Engineer: The target is 6-carboxy-5,6,7,8-tetrahydropterin synthase from Exiguobacterium.

Target sequence: MKNAPFLAPTSVEAKQDGSLIYCKHRVQIVKEVTFDAAHHLFDYDGKCRALHGHTYKLQMGISGFLDNRGMTLDFGDLKAIFKEELEPYLDHRYLNESLPYMNTTAENMCYWIFEQLAKHLPDERDVRVEFVKLYETPTSYAEFRREWLVD

Starting minibinder: DEVIAQIKDPKVRKAAEKASEVLKGYELVLVLEGESGKVVVMFLFENPNGKYIVWTYDKKTGILKNDDYTIQ

Folding the sequences together gives this model.
């Protein structure tokens, strides 16, 4: 079957029976977004450190089995989840106010983002969060991965 | 305000001045313009009690707002 072209069927037929699912394996996608935020971090002695502002870069790793369109999850749907469920707490926020439960380190924020994504992904085709990577600067990031969850 | 005076873009500086006029008793403490290509600027204001208010300024539309107010 070398070099066989993909022949696009009629959209009606493809939608009805799912015969166009070429890949039967789990596939991971990654969506990258950015957001701007400010915060204070607190030291061990409880003193407030100086105010910091960052442009964060966020990578969201999502895996699952493909739908009839050949997608794990539409990138636009993932972006919509971010904009509706996460962005209101993150983008153009004073994080100490919007995320009051934590010292807003990249590590804590990374895990919080993982939790929120996991909570709001669709319950279909075993779609799940595999990792979150949160860059605080272009060269410094925190990462949380699904396999690191503890009981 | 010293932070406002340091803003180089005249449109951004004027927006900060407008927000400062609305926020009597608050001082601008941070301007965050974001990465290259971003058109939305964040202003963070602080009052003497350590309370914070965020304003955003969209350089493309001219919209200046916070959670309570929008200025066009």
């Amino acid at each position: 079957m070398k070099n066989a072209p993909f022949l696009a069927p009629t959209s009606v037929e493809a939608k009805q029976d799912g015969s166009l699912i070429y890949c039967k394996h789990r596939v991971q996608i990654v969506k990258e977004v950015t957001f701007d935020a400010a915060h204070h971090l607190f030291d061990y002695d409880g003193k407030c450190r100086a105010l910091h502002g960052h442009t964060y870069k966020l990578q969201m790793g999502i895996s699952g089995f493909l739908d009839n369109r050949g997608m794990t999850l539409d990138f636009g749907d993932l972006k919509a989840i971010f904009k509706e469920e996460l962005e209101p707490y993150l983008d153009h926020r004073y994080l100490n106010e919007s995320l009051p439960y934590m010292n807003t380190t990249a590590e804590n924020m990374c895990y919080w983002i993982f939790e929120q994504l996991a909570k709001h992904l669709p319950d279909e085709r075993d779609v799940r969060v595999e990792f979150v990577k949160l860059y605080e600067t272009p060269t410094s990031y925190a990462e949380f991965r699904r396999e690191w969850l503890v009981d | 305000d010293e932070v406002i005076a340091q803003i180089k873009d005249p449109k951004v500086r004027k927006a900060a001045e407008k927000a400062s006029e609305v926020l009597k008793g608050y001082e601008l403490v941070l301007v965050l313009e974001g990465e290259s290509g971003k058109v939305v600027v964040m202003f963070l204001f602080e009052n003497p009690n350590g309370k914070y208010i965020v304003w955003t300024y969209d350089k493309k539309t001219g919209i200046l707002k916070n959670d309570d107010y929008t200025i066009q």

Analyst: Every structure and outcome here is a computed prediction, with no experimental test behind it.

Engineer: The first mutant combines binder mutations Gly34→Asn, Glu35→Asp and Val40→Ile. In a loop, Gly34 grazes target Asp36 and Thr55, and Glu35 rests on Thr55; strand residue Val40 meets target His92. Where is it predicted to land relative to the starting template?

Analyst: On par, so the template stays. Asn34 still only grazes the target, Ile40 keeps the His92 contact, and the shorter Asp35 loses Thr55. That loop contact seems to contribute little.

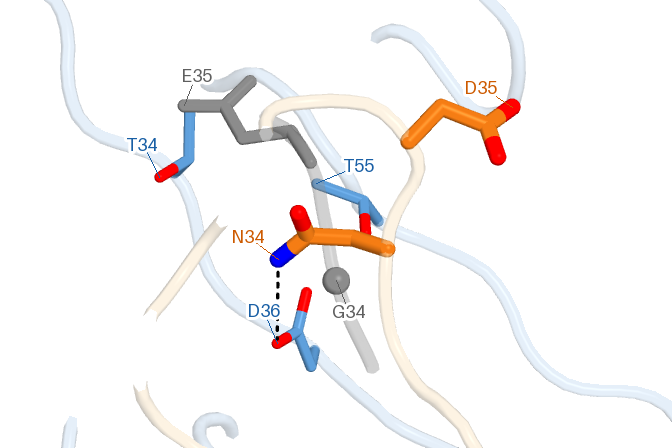
Glu35→Asp and Gly34→Asn near target Thr34, Asp36 and Thr55, with old side chains gray, new ones orange and target residues blue. Here and below, any dashes link polar atoms that lie close in one sampled model; a bond that most other predictions lack is treated as absent in the text.

Engineer: Next are Leu32→Phe, Gly34→Leu and Met42→Phe. Leu32, on the first strand, touches target Asp36, Ala37, Gly53 and His54; Met42, on the second, lies against target His92 and Arg93. Where does this mutant stand in predicted binding?

Analyst: Behind the template, with no reliable placement on the target. The combined bulk may not fit, but no single mutation can be blamed.

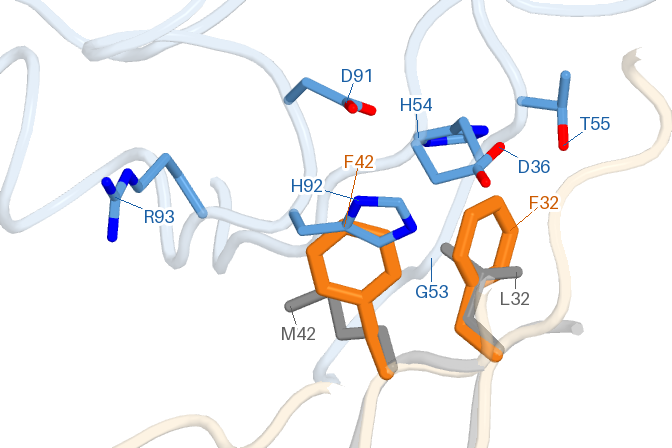
Met42→Phe and Leu32→Phe, overlaid on the earlier pose, near target Asp36, His54, His92 and Arg93.

Engineer: Val54, on the binder's third strand, contacts target Arg93. Predicted verdict on Val54→Asn?

Analyst: Detrimental. The complex becomes too uncertain to read contacts from. In this template, a polar amide may be a poor substitute for valine's compact, nonpolar surface.

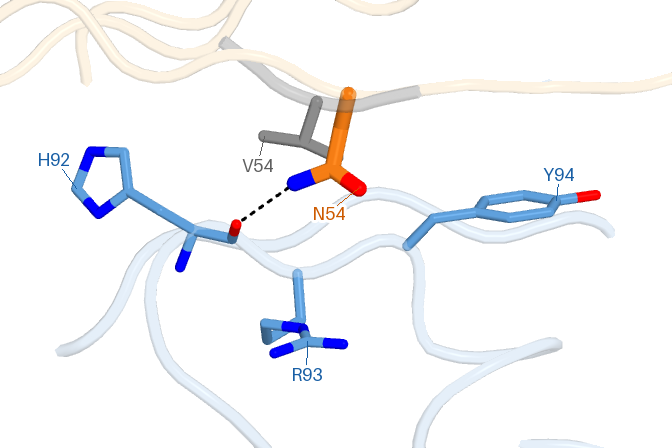
Val54→Asn beside target His92, Arg93 and Tyr94.

Engineer: Leu44, on the second strand, touches target Leu51 and Tyr94. What is Leu44→Val expected to do to the interaction?

Analyst: Nothing notable. The shorter valine keeps Leu51 but gives up Tyr94, and binder Lys38 loses its hydrogen bond to target Thr34. The remaining hydrophobic contact apparently suffices.

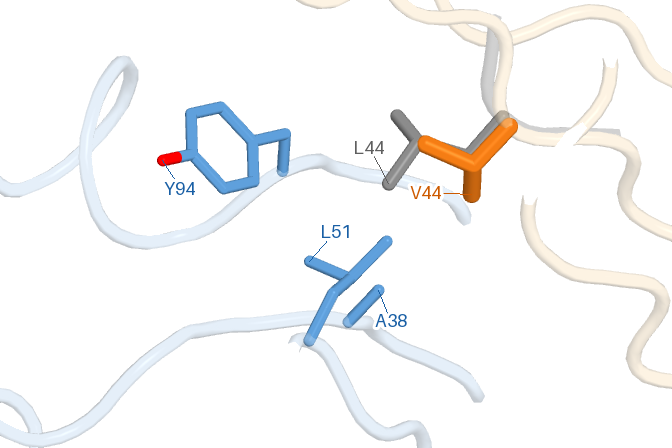
Leu44→Val with target Ala38, Leu51 and Tyr94.

Engineer: Back to Val54, against target Arg93. Any predicted binding penalty from Val54→Leu?

Analyst: Yes, and again no dependable pose emerges. Hydrophobicity alone is not enough here. Leucine and asparagine both lack valine's strand-favoring β-branch, which may matter in this template.

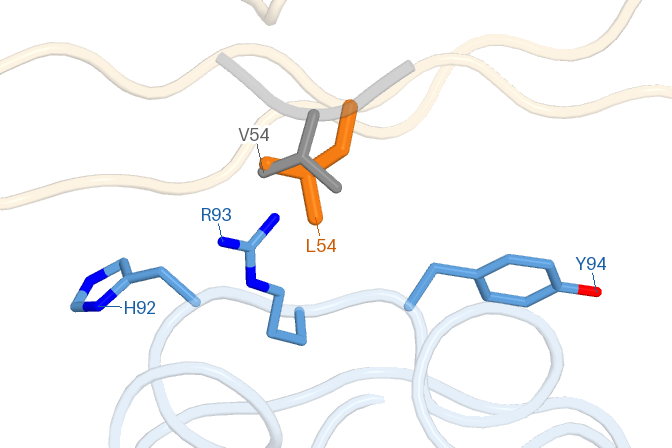
Val54→Leu near target His92, Arg93 and Tyr94.

Engineer: Binder Glu35 rests on target Thr55. What happens to modelled binding with Glu35→Ser?

Analyst: It is roughly unchanged. Serine only brushes Thr55, and binder Lys38 loses its salt bridge to target Asp36. Neither contact appears essential.

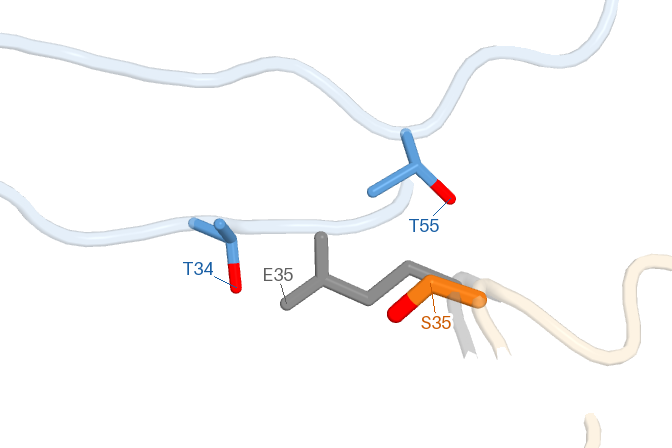
Glu35→Ser near target Thr34 and Thr55.

Engineer: Now Glu2→Arg, Gly37→Asn and Tyr52→Ile. Helix residue Glu2 and loop residue Gly37 have no stable target contacts; Tyr52, on the third strand, touches target His40 and Tyr94. Where do predictions put this mutant?

Analyst: Above the template, so all three mutations carry forward. Arg2 makes no lasting contact, and Ile52 keeps both of tyrosine's partners. Binder Asn37 and Glu35 gain backbone hydrogen bonds to target Asp36, while binder Ser36 bonds to the backbone of target Thr34. Binder Leu30 also reaches target His52, though some other contacts disappear. A better-seated loop is a plausible explanation, but the credit cannot be divided.

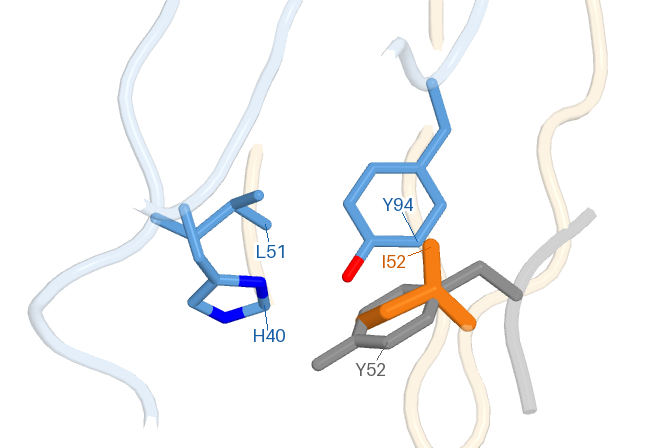
Tyr52→Ile with target His40, Leu51 and Tyr94.

Engineer: The new Ile52 sits against target His40 and Tyr94. How does Ile52→Leu compare in predicted binding?

Analyst: It falls behind. Leucine keeps only Tyr94, and binder Leu30 loses target His52. These side chains are isomers, so shape or strand preference probably matters more than hydrophobicity.

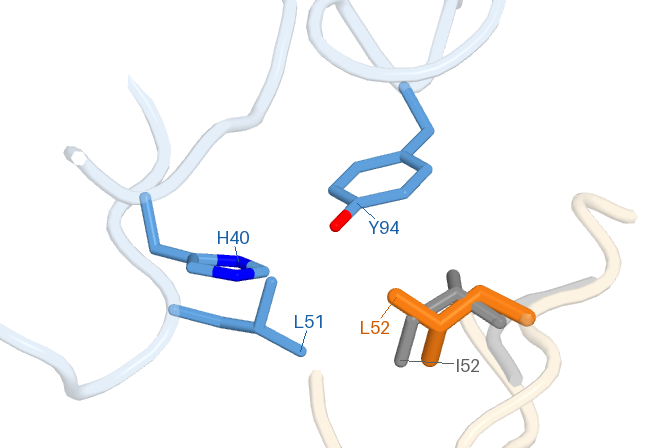
Ile52→Leu beside target His40, Leu51 and Tyr94.

Engineer: Consider Ser36→Tyr, Asn37→Arg and Met42→Gln. Ser36 hydrogen-bonds to target Thr34, Phe35 and Asp36; Asn37 has a backbone bond to Asp36; Met42 touches target His92 and Arg93. Computed verdict?

Analyst: Detrimental. Arg37 forms salt bridges with target Asp36 and Asp91, and Gln42 bonds to the Asp36 backbone but loses Arg93. Tyr36 merely leans on target Thr34 and Thr55, and the loop's backbone bonds to Asp36 vanish. The new polar contacts apparently cannot repay those losses.

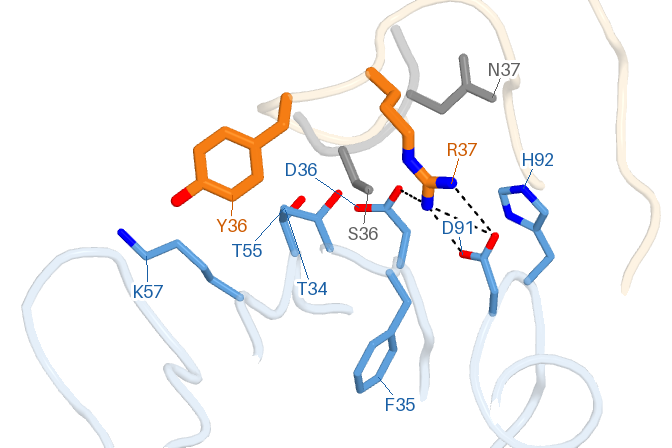
Ser36→Tyr and Asn37→Arg, with the old binder overlaid on the new pose, near target Thr34, Asp36, Thr55 and Asp91.

Engineer: Take Met42→Leu alone, where methionine spans target His92 and Arg93. What is the predicted effect on the interaction?

Analyst: It loosens greatly. Leucine retains only His92, while binder Leu30 loses target Leu51 and binder Ile52 loses target His40. Methionine's long, flexible, nonpolar chain probably fits where a branched one cannot.

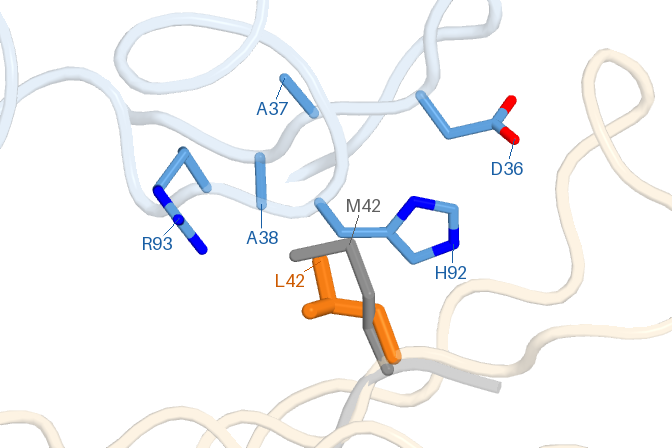
Met42→Leu among target Asp36, Ala37, Ala38, His92 and Arg93.

Engineer: Next come Ser36→Leu, Val40→Ser and Leu44→Trp. Ser36 bonds to target Thr34 through Asp36, Val40 touches target His92, and Leu44 meets target Ala38, Leu51 and Tyr94. Any expected penalty?

Analyst: Yes, a large one. Trp44 adds target Ala37, His92 and Arg93, but Ser40 loses His92, Leu36 hardly reaches Thr34, and the loop's backbone bonds break. Any of the three could be responsible; wider contact at one position does not guarantee a better design.

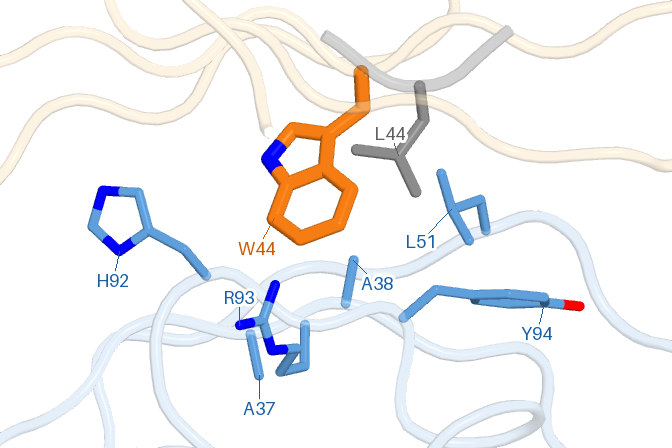
Leu44→Trp among target Ala37, Ala38, Leu51, His92, Arg93 and Tyr94.

Engineer: In this template, Leu32 touches only target Gly53. What happens to predicted binding with Leu32→Phe alone?

Analyst: It improves, and this becomes the template. The ring covers target Asp36, Gly53 and His54, and binder Met42 gains target Ala37, although binder Ile52 loses target His40. A flat ring plausibly suits the surface left open by glycine. Its earlier setback involved other mutations and a different template.

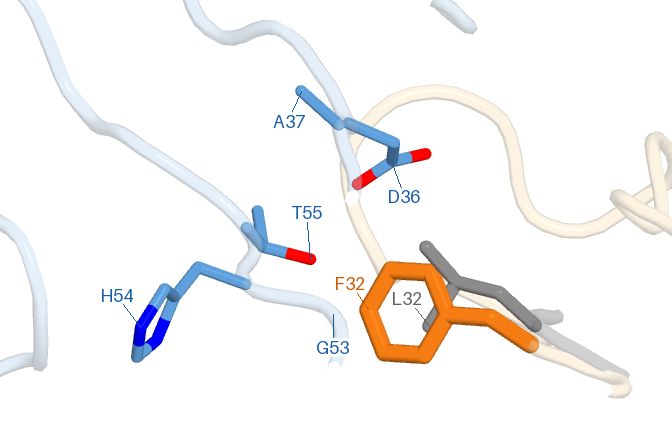
Leu32→Phe against target Asp36, Gly53 and His54.

Engineer: Binder Val40 rests on target His92. Where is Val40→Glu predicted to land?

Analyst: Below the template. Glutamate still touches His92 but brings a negative charge near target Asp91, so repulsion is the likely cost.

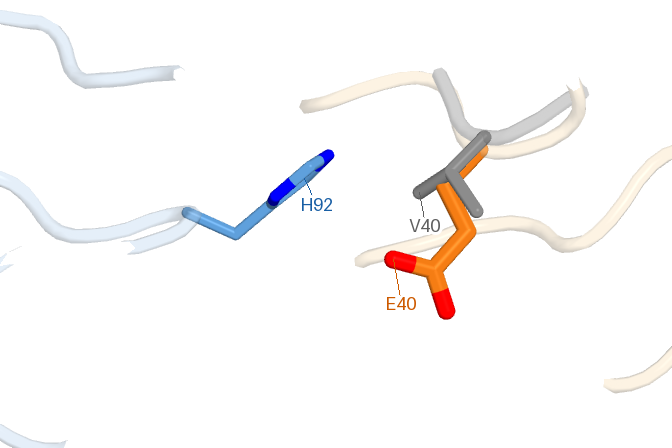
Val40→Glu beside target His92.

Engineer: Glu35 now has backbone bonds to target Asp36 and Thr55, and lies against the latter. Where does Glu35→Ile stand in modelled binding?

Analyst: Behind the template. Isoleucine keeps the Thr55 contacts but loses the Asp36 bond. Its β-branch may restrict the backbone shape this loop needs.

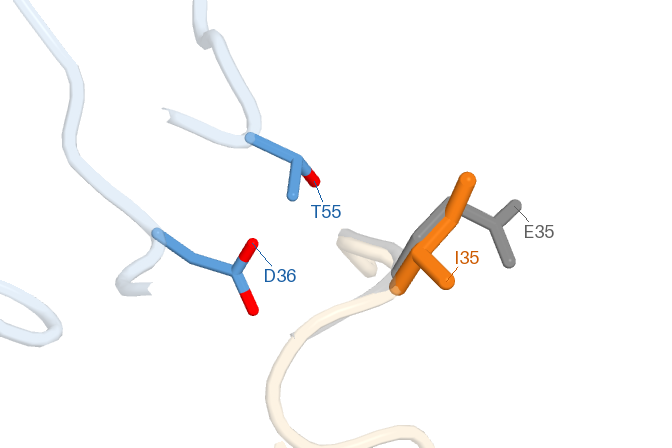
Glu35→Ile near target Asp36 and Thr55.

Engineer: Now Val29→Trp, Ser36→His and Thr56→Tyr. Val29, on the first strand, skims target Leu51; Ser36 bonds to target Thr34 through Asp36; Thr56, on the third strand, touches target His92. Predicted verdict?

Analyst: Strongly detrimental. Trp29 still only skims Leu51, His36 keeps most of serine's contacts, and Tyr56 adds a bond to the His92 backbone. His36 loses the bond to target Phe35, and binder Met42 loses target Ala37, but these changes hardly explain so large a drop.

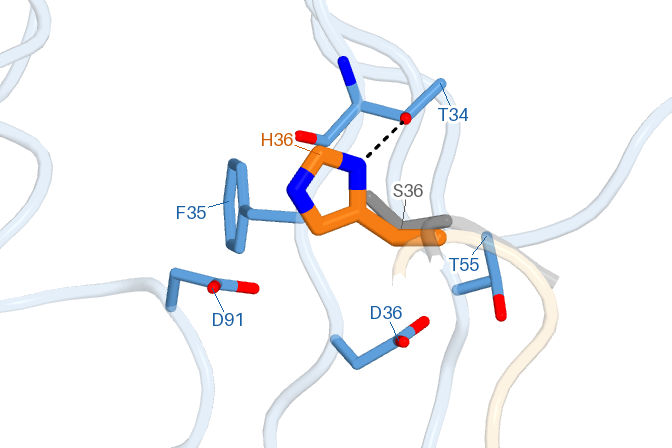
Ser36→His with target Thr34, Phe35 and Asp36.

Engineer: Returning to Glu35 and its backbone bonds to target Asp36 and Thr55, what is Glu35→Lys expected to do to the interaction?

Analyst: Nothing notable. Lysine preserves both bonds and the packing against Thr55. Since reversing the charge is tolerated, the backbone probably does the work.

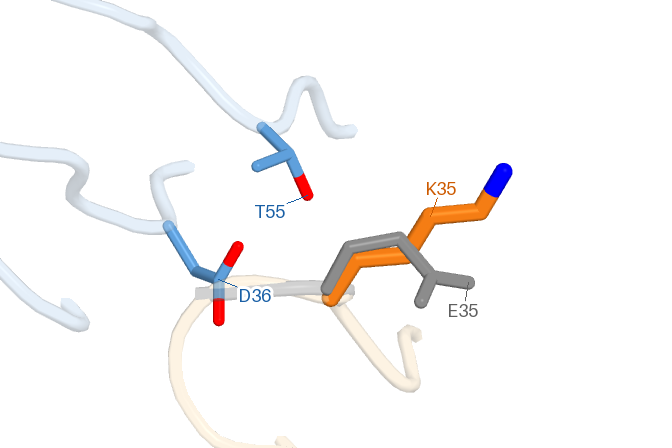
Glu35→Lys beside target Asp36 and Thr55.

Engineer: In the current template, Val54 touches target Tyr94. Any predicted penalty from Val54→Asn now?

Analyst: None; it's a bonus, and this becomes the template. Asn54 keeps Tyr94 and hydrogen-bonds to the backbone of target His92. That apparently outweighs binder Thr56 losing His92 and binder Asp67 nearing the like-charged target Glu97. The same mutation hurt the starting design, so the intervening changes may have brought a bonding partner within reach.

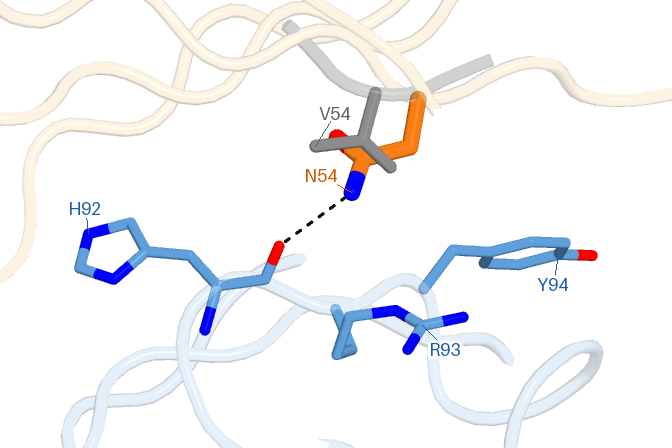
Val54→Asn with target His92, Arg93 and Tyr94.

Engineer: Ser36 hydrogen-bonds to target Thr34 and Phe35, and through its backbone to target Asp36. What happens to computed binding with Ser36→Ala?

Analyst: It barely changes, so serine stays. Alanine loses the Thr34 and Phe35 hydrogen bonds but still nestles against both and keeps the Asp36 bond. Small size seems more important than the hydroxyl.

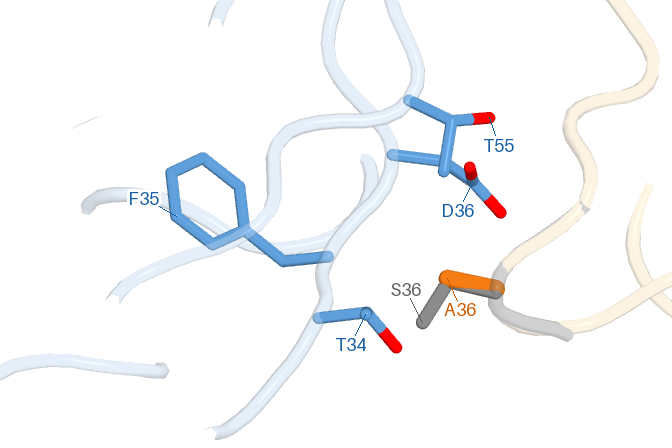
Ser36→Ala near target Thr34, Phe35 and Asp36.

Engineer: Which design is best overall?

Analyst: The one carrying Glu2→Arg, Leu32→Phe, Gly37→Asn, Tyr52→Ile and Val54→Asn. It is predicted to be far better than the start, with a confidently modelled interface.

Final sequence: DRVIAQIKDPKVRKAAEKASEVLKGYELVLVFEGESNKVVVMFLFENPNGKIINWTYDKKTGILKNDDYTIQ

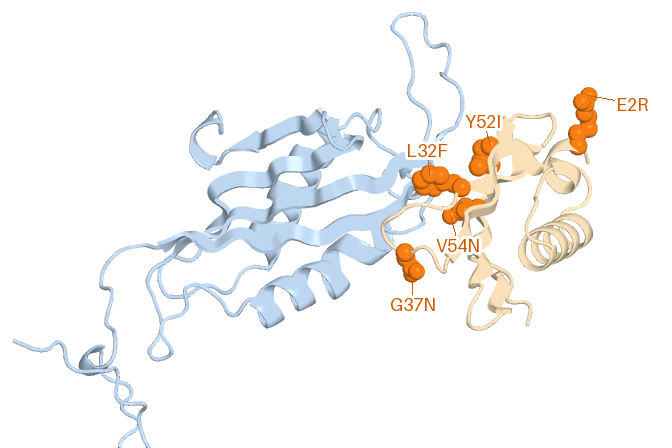
The final complex, with the target pale blue, the binder pale orange and side chains that differ from the start as orange spheres.

Engineer: What does this target want from a binder?

Analyst: The predictions favor a largely nonpolar strand face beside a loop held by backbone hydrogen bonds. Binder Phe32 covers target Gly53 and His54, and flexible Met42 reaches target Ala37, Ala38, His92 and Arg93. Binder Leu30, Leu44 and Ile52 gather around target Leu51, the latter two also meeting target Tyr94. Binder position 40 suits a modest hydrophobic residue against target His92, while Asn54 can bond to that histidine's backbone once the other mutations are present.

Binder residues 35 to 37 hold target Asp36 through their backbone. Position 35 accepts either charge, and position 36 does well with serine or alanine; larger residues there appear only in combinations that fare worse.

The predictions disfavor isoleucine at binder position 35, a negative charge at 40, and leucine at 42 or 52. They also caution against trading the loop's backbone bonds for extra bulk or salt bridges.